# Designing an antibody Fv against a DUF2203 family protein

This site on a DUF2203 family protein from Acidimicrobiales poses a mixed chemical problem. Its strands carry aromatic and aliphatic side chains close to charged ones, flanked by nonpolar helix residues and a loop containing glycine and proline. A binder has to cover this surface while compensating the polar groups that it strips of water. All structures and binding effects described here are computed, and however plausible, they have not been measured.

Target sequence: MDSIGDIENVGMIEARHAKVTSTDKTTNLDVPVTGDLTLDEMEAVLLDSAIELGLYFSRITVLGTKQYPGNRHWHLKQGPGQRGCLDVTYWPAGPLMWISMRNYEPAWVHAYGSRLGSELKRRFA

Starting Fv: VH: QVQLVQSGAEVKKPGASVKVSCKASGYTSTFYDINWVRQAPGQGLEWIGVIRFVQGIVWLDQKFKDRVTITVDKSTSTAYMELSSLRSEDTAVYYCARRDQIMGALKYWGQGTLVTVSS VL: EIVLTQSPATLSLSPGERATLSCRASESVDDRDERLLNWFQQKPGQPPKLLIHAADNLESGVPSRFSGSGSGTDFTLTISSLEPEDFAVYFCQQWDDFTTTFGGGTKVEIK

Predicted structure:
């Protein structure tokens, strides 16, 4: 597949499952999950966490990679006129959940990514 | 195939209200929003607002904040835009439009609803 | 709020000529690796039709004589050789995933 540019133009964010690894473009933060939540159940949990932080879903979609079939992928933003985006992915078959933050995003993205990770960990503890 | 079908043309007097409907058909992803845009005769496009279902949120252009109400009836897949306290300058074609979820652009447009405000 | 200014307001040309339409944003419309700027064509009595998304990506079915370019605040729509069906009004549009604005439009008319 030679269409990396095509993938980026459709708004999909490739995610890597890694503990604390900064690639040349993306930092991933793992969220330990222990339950059998469906996509809709996890979305409800994520919505509650987003509301606590003042974040809004901007897009709800699917990662384009074949590595995580059945995943759901959320874009979270601060609202109209605010730049930057947090990416969250849940793959129930793992289960795996992670937060992706592009390295060149505004500082709020990295700060809120850590806060969201902490909030989600508290909910699954 | 996504289709947006709007209600018919309306003629109103100043001070009245108008409610335009937009029925969506054709299935896409789980994400769903409806934008409203108007165009006065011979003029450009003016964004009015959007309703986003997953969080139950409506955002309006500041110009319309006190006069526009946007709602949806999920059981009929129909969005509504109501504009109150009509003035002659509200005469326009009112469009509903929906983003393509992946591209984010307003790809799907209704046929337009002409609202004429005259004495 | 981002203001989009299109120029010229009217472009009078003959079939076969090259059309160059400008859209300037009051502040950058770039977000993450995306240029959040789209182009639409509108003919009388019809809703707008999406031509180009993300500055330079042609929609399916749009002829290759249409192209887009630019980044940040300055964007251009080019029609390399005008066909009779290309005489229409063209709008640029920006968005931030929640809200959107449109430019004032450029009318491309027969000289």
């Amino acid at each position: 597949m030679d269409s990396i540019g095509d993938i980026e133009n459709v708004g999909m964010i490739e995610a890597r499952h890694a503990k604390v690894t900064s690639t040349d473009k993306t930092t991933n933060l793992d969220v330990p999950v222990t339950g059998d939540l469906t996509l809709d159940e996890m979305e409800a949990v994520l919505l509650d966490s987003a509301i606590e932080l003042g974040l809004y879903f901007s897009r709800i979609t699917v990662l384009g990679t074949k590595q995580y079939p059945g995943n759901r992928h959320w874009h979270l933003k601060q609202g109209p006129g605010q730049r930057g985006c947090l990416d969250v992915t849940y793959w129930p078959a793992g289960p795996l959940m992670w937060i992706s933050m592009r390295n060149y995003e505004p500082a709020w993205v990295h700060a809120y990514g850590s806060r969201l990770g902490s909030e989600l960990k508290r909910r699954f503890a | 195939q996504v289709q947006l079908v709007q209600s018919g043309a309306e003629v109103k007097k100043p001070g009245a209200s108008v409610k335009v409907s937009c029925k969506a058909s054709g299935y896409t992803s789980t994400f769903y929003d409806i934008n409203w845009v108007r165009q006065a005769p011979g003029q450009g496009l003016e964004w009015i607002g959007v309703i986003r279902f997953v969080q139950g949120i409506v955002w309006l252009d500041q110009k319309f904040k006190d006069r526009v109400t946007i709602t949806v009836d999920k059981s009929t897949s129909t969005a509504y835009m109501e504009l109150s306290s009509l003035r002659s300058e509200d005469t326009a074609v009112y469009y509903c439009a929906r983003r393509d979820q992946i591209m984010g652009a307003l790809k799907y447009w209704g046929q337009g609803t002409l609202v004429t405000v005259s004495s | 709020e981002i203001v989009l200014t299109q120029s010229p307001a009217t472009l009078s040309l003959s079939p076969g000529e090259r059309a160059t339409l400008s859209c300037r944003a009051s502040e950058s419309v770039d977000d993450r690796d995306e240029r959040l700027l789209n182009w639409f064509q509108q003919k009388p009595g019809q809703p707008p039709k999406l031509l180009i998304h993300a500055a330079d990506n042609l929609e399916s079915g749009v002829p290759s004589r249409f192209s887009g370019s630019g980044s940040g605040t300055d964007f251009t729509l080019t029609i390399s050789s005008l066909e009779p069906e290309d005489f229409a009004v063209y709008f640029c549009q920006q968005w931030d995933d929640f809200t959107t604005t449109f430019g004032g439009g450029t009318k491309v008319e027969i000289k």

Numbering is sequential along each chain. Binder residues are marked VH or VL, and unmarked residues belong to the target. Each variant is made from, and compared with, the working design, meaning the best one so far.

## 1. VH p.Arg52Leu + VH p.Gln101Gly

VH Arg52 in CDR-H2 grazes target Phe57 and Ser58, while VH Gln101 in CDR-H3 just reaches Ile60. Replacing both is predicted to be tolerated, with no clear gain, so the starting Fv remains the working design. The leucine still brushes Phe57, and the glycine has no consistent partner. Contacts this marginal may contribute little, although the two changes could also offset each other.

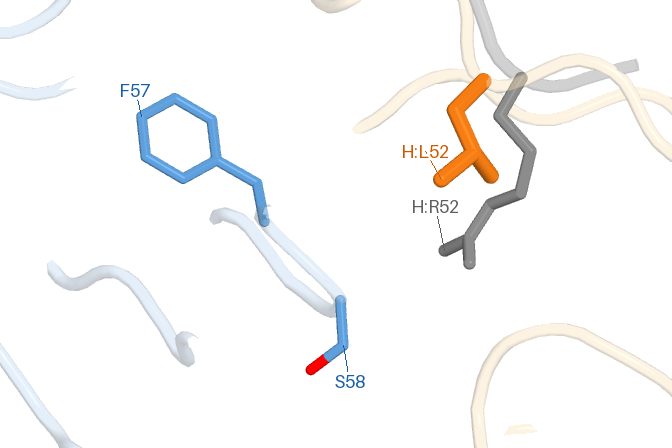
VH p.Arg52Leu is shown beside Phe57 and Ser58, with the old side chain gray, the new one orange and target residues blue. The close-ups each come from a single predicted structure, whose polar contacts are dashed; only those that persist from model to model count as bonds in the text.

## 2. VL p.Trp95Ser + VL p.Phe98Glu

Both changes replace aromatic residues in CDR-L3. VL Trp95 rests on Arg59, and VL Phe98 lies against Tyr56, Ser58, Lys77, Gly79 and Pro80. The variant is predicted to bind far more weakly and is dropped. It cannot be placed reliably on the target, so its contacts are unknown. Losing two rings and putting a charge in a partly nonpolar site is a plausible cause, but the pair does not reveal each change's share.

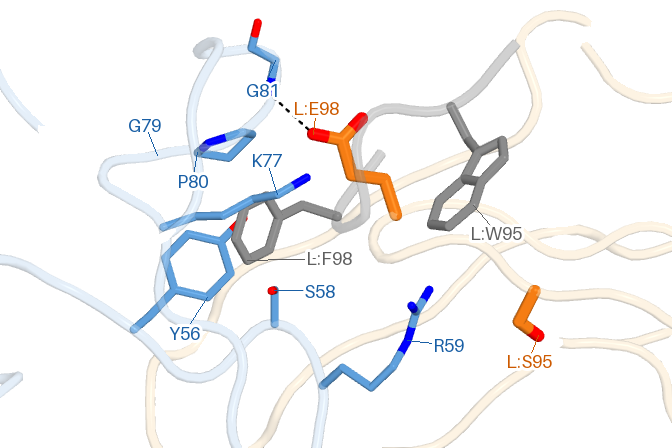
VL p.Trp95Ser + VL p.Phe98Glu is shown with target residues including Tyr56, Arg59, Lys77 and Pro80.

## 3. VL p.Asp33Ala

VL Asp33 in CDR-L1 has no persistent contact with the target. Trimming it to alanine leaves predicted binding about the same, and the change is not kept. The alanine finds no partner either, which suggests that this carboxylate is dispensable in the present pose.

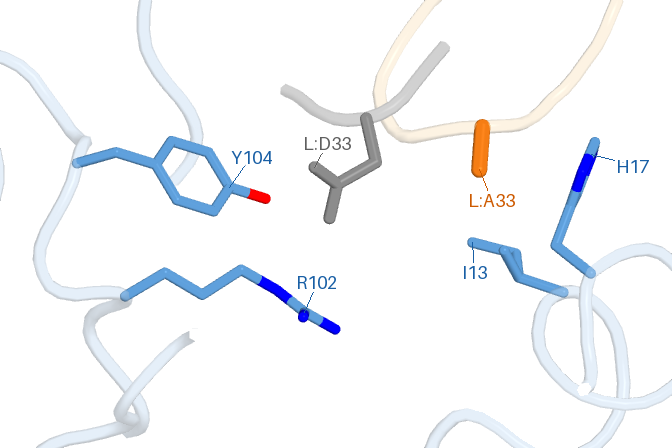
VL p.Asp33Ala is shown with Ile13, His17, Arg102 and Tyr104.

## 4. VL p.Asp97Thr + VL p.Phe98Tyr

In CDR-L3, VL Asp97 forms salt bridges with Arg59 and Lys77 and touches Ser58, while VL Phe98 sits among Tyr56, Lys77, Pro80 and their neighbors. Together the changes are predicted to be severely damaging, and the working design stands. No trustworthy model of the complex emerges. Threonine cannot form the salt bridges, and tyrosine adds a hydroxyl that needs room and a partner. Either or both could account for the loss.

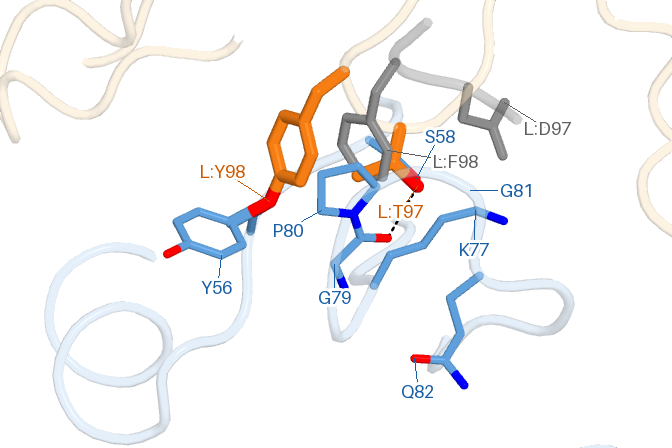
VL p.Asp97Thr + VL p.Phe98Tyr is shown with Tyr56, Ser58, Lys77 and the loop from Gly79 to Gln82.

## 5. VH p.Ile102Ser + VL p.Asp96Tyr

VH Ile102 in CDR-H3 makes no lasting contact, and VL Asp96 in CDR-L3 hydrogen-bonds to the backbone of Gly81. This variant is predicted to bind more tightly and becomes the working design.

The Fv shifts on the target. VL Tyr96 lies against Arg83 and makes a backbone hydrogen bond to Lys77, while VH Ser102 skims Arg59, Ile60 and Thr61. VL Glu27 gains a salt bridge with Arg83. VL Asp97 gives up its salt bridges and its contact with Ser58, bonding instead to the Gly81 backbone. An aromatic ring suits the flat, extended side chain of arginine, so engaging Arg83 may explain the gain, though neither change is tested alone.

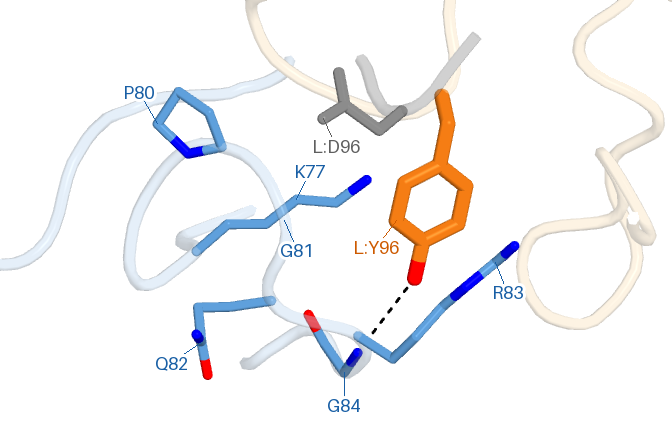
VL p.Asp96Tyr is shown with Lys77 and the loop from Pro80 to Gly84.

## 6. VH p.Arg52Leu

In the shifted pose, VH Arg52 donates a hydrogen bond to the backbone of Phe57. Leucine here is predicted to be advantageous and is carried forward. It settles against Tyr56, and VH Ser102 comes to rest on Thr61. Covering the tyrosine ring with a nonpolar group is probably worth more than a hydrogen bond that brings a positive charge toward an already basic site. The same change brings no net gain in variant 1, perhaps because the pose differs or because the accompanying glycine cancels the benefit.

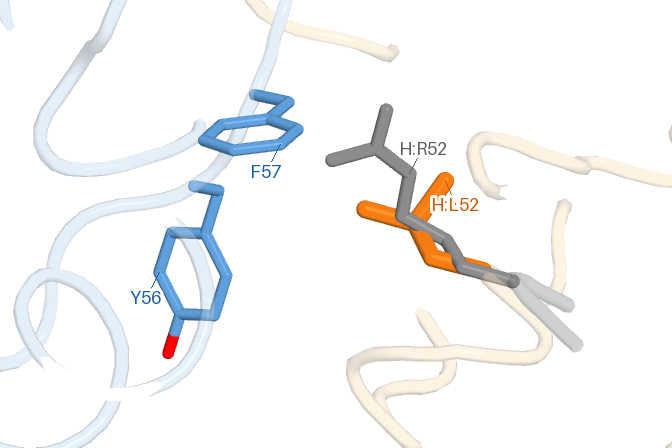
VH p.Arg52Leu is shown with Tyr56 and Phe57.

## 7. VH p.Gln101Leu

VH Gln101 now lies against Ile60, and their backbones share a hydrogen bond. The change is predicted to be tolerated without benefit, so glutamine stays. Leucine preserves both interactions, and new hydrogen bonds link VH Ser102 to Thr61 and VL Arg32 to His75, with no evident payoff. The position may be permissive because its hydrogen bond comes from the main chain.

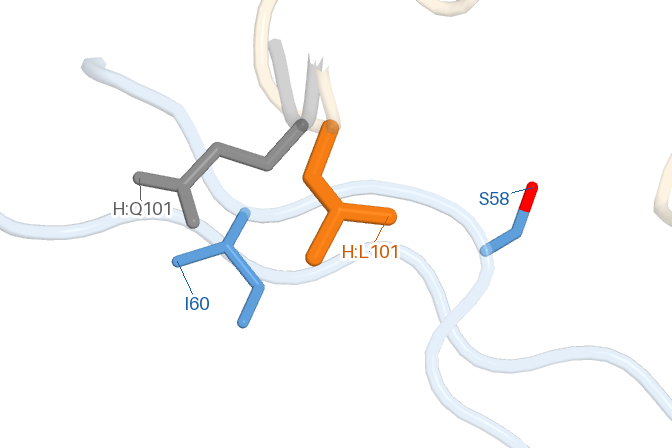
VH p.Gln101Leu is shown with Ser58 and Ile60.

## 8. VH p.Phe31Arg + VL p.Phe98Pro

VH Phe31 in CDR-H1 covers Phe57 and Ile60, and VL Phe98 spans Tyr56, Phe57, Ser58, Lys77, Gly79 and Pro80. With both replaced, the Fv is predicted to bind more weakly, and neither change is kept.

The arginine loses the nonpolar contacts and approaches the like charge of Arg72. The proline reaches only Tyr56, Gly79 and Pro80. Other VH residues pick up contacts with Phe57, but VH Ile57 leaves Tyr56 and VL Trp95 leaves Ser58. Poorer packing and charge repulsion may both contribute.

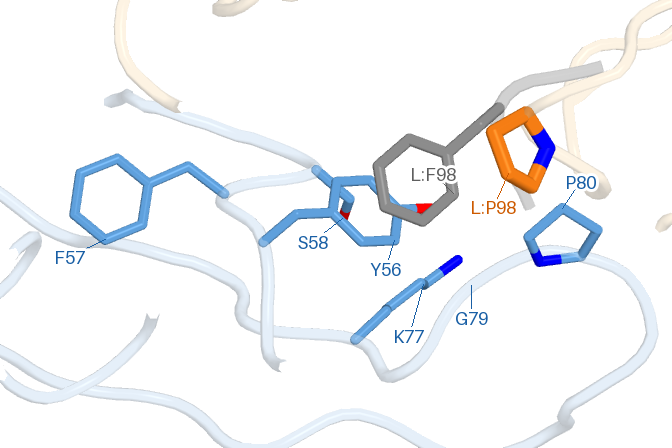
VL p.Phe98Pro is shown with Tyr56, Phe57, Ser58, Lys77, Gly79 and Pro80.

## 9. VL p.Phe98Pro

Here the only residue changed is VL Phe98, whose ring bridges the Tyr56 strand, Lys77 and the Pro80 loop. Proline alone is predicted to be damaging, so phenylalanine remains. Contact with Phe57, Ser58 and Lys77 disappears, and VH Ile57, VL Trp95 and VL Asp97 also lose packing against the target. Proline is probably too small to fill the space, and its constrained backbone may disturb the rest of CDR-L3. Since this change suffices for a predicted loss, the effect of the arginine in variant 8 remains unresolved.

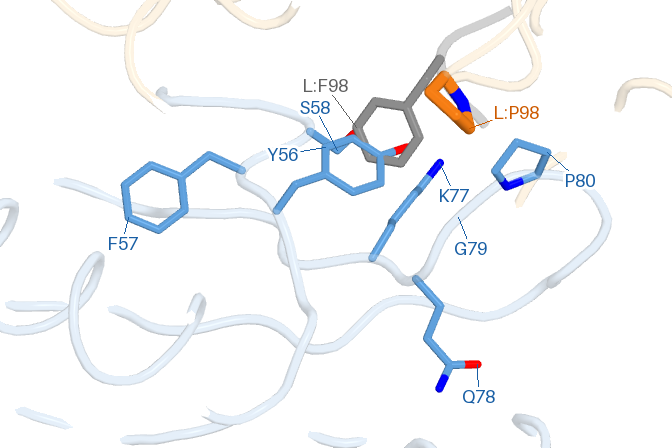
VL p.Phe98Pro is shown with Tyr56 to Ser58 and Lys77 to Pro80.

## 10. VH p.Ser29Lys + VH p.Phe31Trp

In CDR-H1, VH Ser29 lightly contacts Glu43, and VH Phe31 sits on Phe57 and Ile60. The variant is predicted to bind about as tightly as the working design and is not adopted. The lysine forms no stable pair with Glu43, while tryptophan covers the same residues as phenylalanine. Elsewhere, VL Asp33 gains a salt bridge with Arg102. The nonpolar patch appears to accept either aromatic ring.

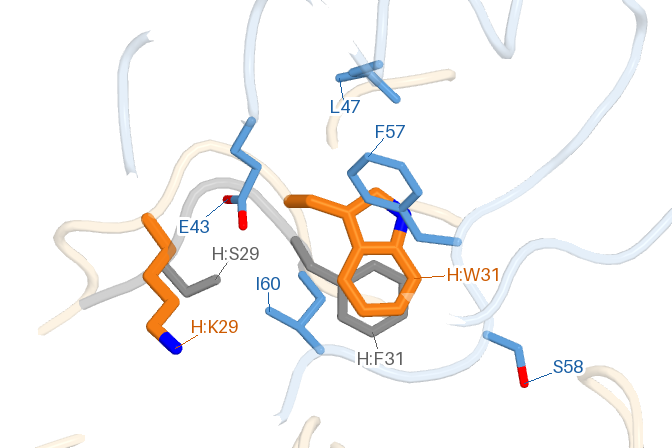
VH p.Ser29Lys + VH p.Phe31Trp is shown with Glu43, Leu47, Phe57, Ser58 and Ile60.

## 11. VH p.Gln101Leu + VL p.Phe98Glu

VH Gln101 pairs with Ile60, and VL Phe98 occupies its site among Tyr56, Ser58, Lys77 and Pro80. This combination is predicted to bind more weakly and is set aside.

The leucine keeps the Ile60 interactions and is neutral alone in variant 7, which points to the glutamate. VL Glu98 hydrogen-bonds to Tyr56 and Ser58 and forms a salt bridge with Lys77, but no longer covers Phe57, Gly79 or Pro80. VH gains contacts with Leu47 and Ile51, while losing some packing on Tyr56 and hydrogen bonds to Ser58 and Arg59. The new polar bonds probably fail to repay the cost of dehydrating a carboxylate and removing the ring.

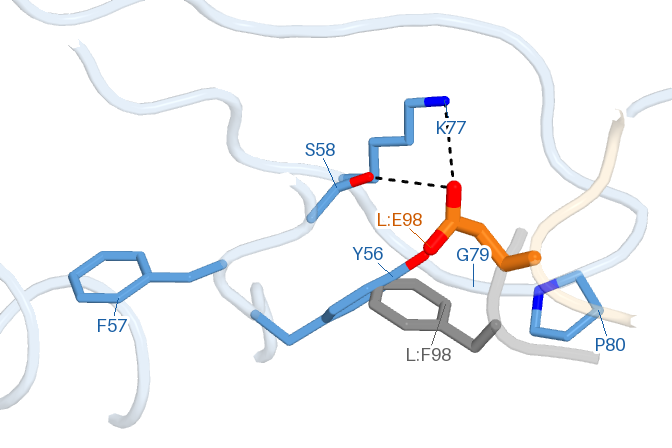
VL p.Phe98Glu is shown with Tyr56, Phe57, Ser58, Lys77, Gly79 and Pro80.

## 12. VL p.Asn57Lys + VL p.Trp95Ser

VL Asn57 in CDR-L2 has no regular target partner, and VL Trp95 leans on Ser58. The pair is predicted to be advantageous, and both changes enter the working design.

Neither new residue holds a contact with the target. VL Leu36 now meets Arg59, and VL Tyr96 hydrogen-bonds to the Gly84 backbone. Meanwhile, VH Arg99 lets go of Ser58, VL Arg32 of Glu105 and VL Thr99 of Pro80. Removing the bulky indole may let nearby loops settle, but the contacts do not clearly explain the gain or assign it to one change. The serine also occurs in variant 2, so its presence is evidently not damaging in every context.

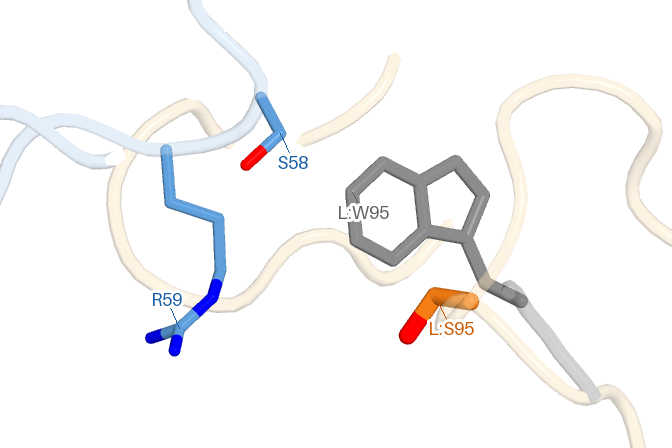
VL p.Trp95Ser is shown with Ser58 and Arg59.

## 13. VH p.Ile57Asp

VH Ile57 in CDR-H2 rests against Tyr56. Aspartate is predicted to be tolerated, with binding essentially level, and isoleucine is retained. The aspartate stays against Tyr56 and adds a hydrogen bond to it, while VH Arg99 regains the Ser58 backbone and VL Thr99 regains Pro80. These gains may roughly balance the cost of partly shielding a charge from water.

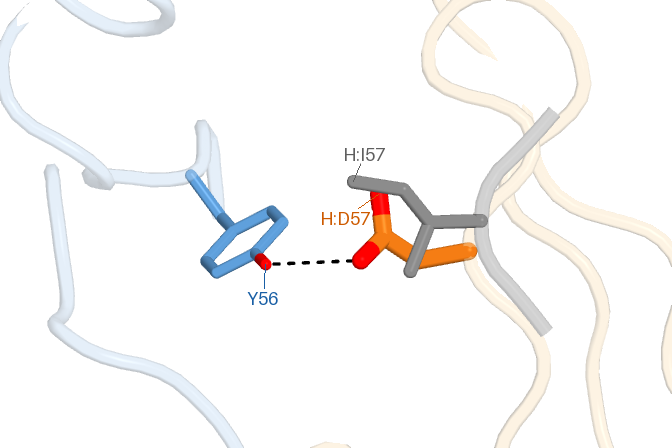
VH p.Ile57Asp is shown with Tyr56.

## 14. VH p.Gln101Leu + VH p.Met103Thr

Within CDR-H3, VH Gln101 engages Ile60, and VH Met103 only grazes Arg59. Predicted binding hardly moves, so the working design is unchanged. Leucine again preserves the backbone bond and packing with Ile60, and threonine remains at the fringe of Arg59. VH Phe31 slips off Ile60 and VL Phe98 off Pro80, apparently at little net cost.

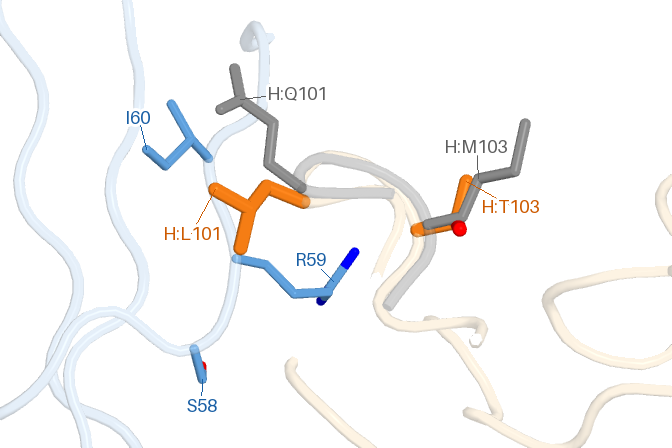
VH p.Gln101Leu + VH p.Met103Thr is shown with Ser58, Arg59 and Ile60.

## The resulting design

The best design is variant 12, which is predicted to bind far more tightly than the starting Fv and has a confidently modelled interface. It carries VH p.Arg52Leu + VH p.Ile102Ser + VL p.Asn57Lys + VL p.Trp95Ser + VL p.Asp96Tyr.

Final Fv: VH: QVQLVQSGAEVKKPGASVKVSCKASGYTSTFYDINWVRQAPGQGLEWIGVILFVQGIVWLDQKFKDRVTITVDKSTSTAYMELSSLRSEDTAVYYCARRDQSMGALKYWGQGTLVTVSS VL: EIVLTQSPATLSLSPGERATLSCRASESVDDRDERLLNWFQQKPGQPPKLLIHAADKLESGVPSRFSGSGSGTDFTLTISSLEPEDFAVYFCQQSYDFTTTFGGGTKVEIK

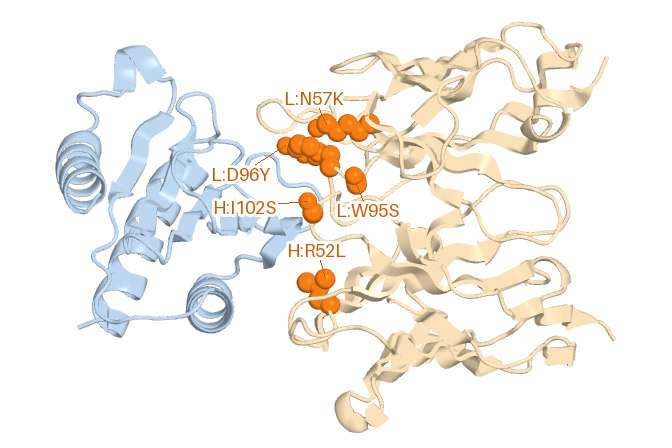
The whole final complex is shown with the target pale blue, the binder pale orange and side chains that differ from the start as orange spheres.

## What the target wants from a binder

The predictions most consistently favor phenylalanine at VL 98, where it joins the Tyr56 strand to Lys77 and the Pro80 loop. They argue against proline or glutamate there, even though glutamate finds polar partners, and against tyrosine combined with threonine at VL 97.

On the nonpolar part of the site, they favor leucine over arginine at VH 52 in the shifted pose, and accept phenylalanine or tryptophan at VH 31 over Phe57 and Ile60. VH Trp59 covers Tyr56 and Pro80, while VH Val54 and VH Gln55 reach Leu47 and Ile51, though these binder residues are never varied. There is latitude at VH 57, which takes isoleucine or aspartate, and at VH 101, where glutamine or leucine keeps the backbone bond to Ile60.

Around the charged part, the favored model places VL Tyr96 and VL Glu27 on Arg83, VL Glu34 on Arg59 and VL Arg32 on Asp87, although those salt bridges are not tested directly. VL Tyr96 is supported only together with VH Ser102, and VL Ser95 only together with VL Lys57, so each pair is best kept intact. Overall, the predictions favor preserving the central aromatic packing and matching charges around it, and they disfavor trading that packing for extra polar bonds.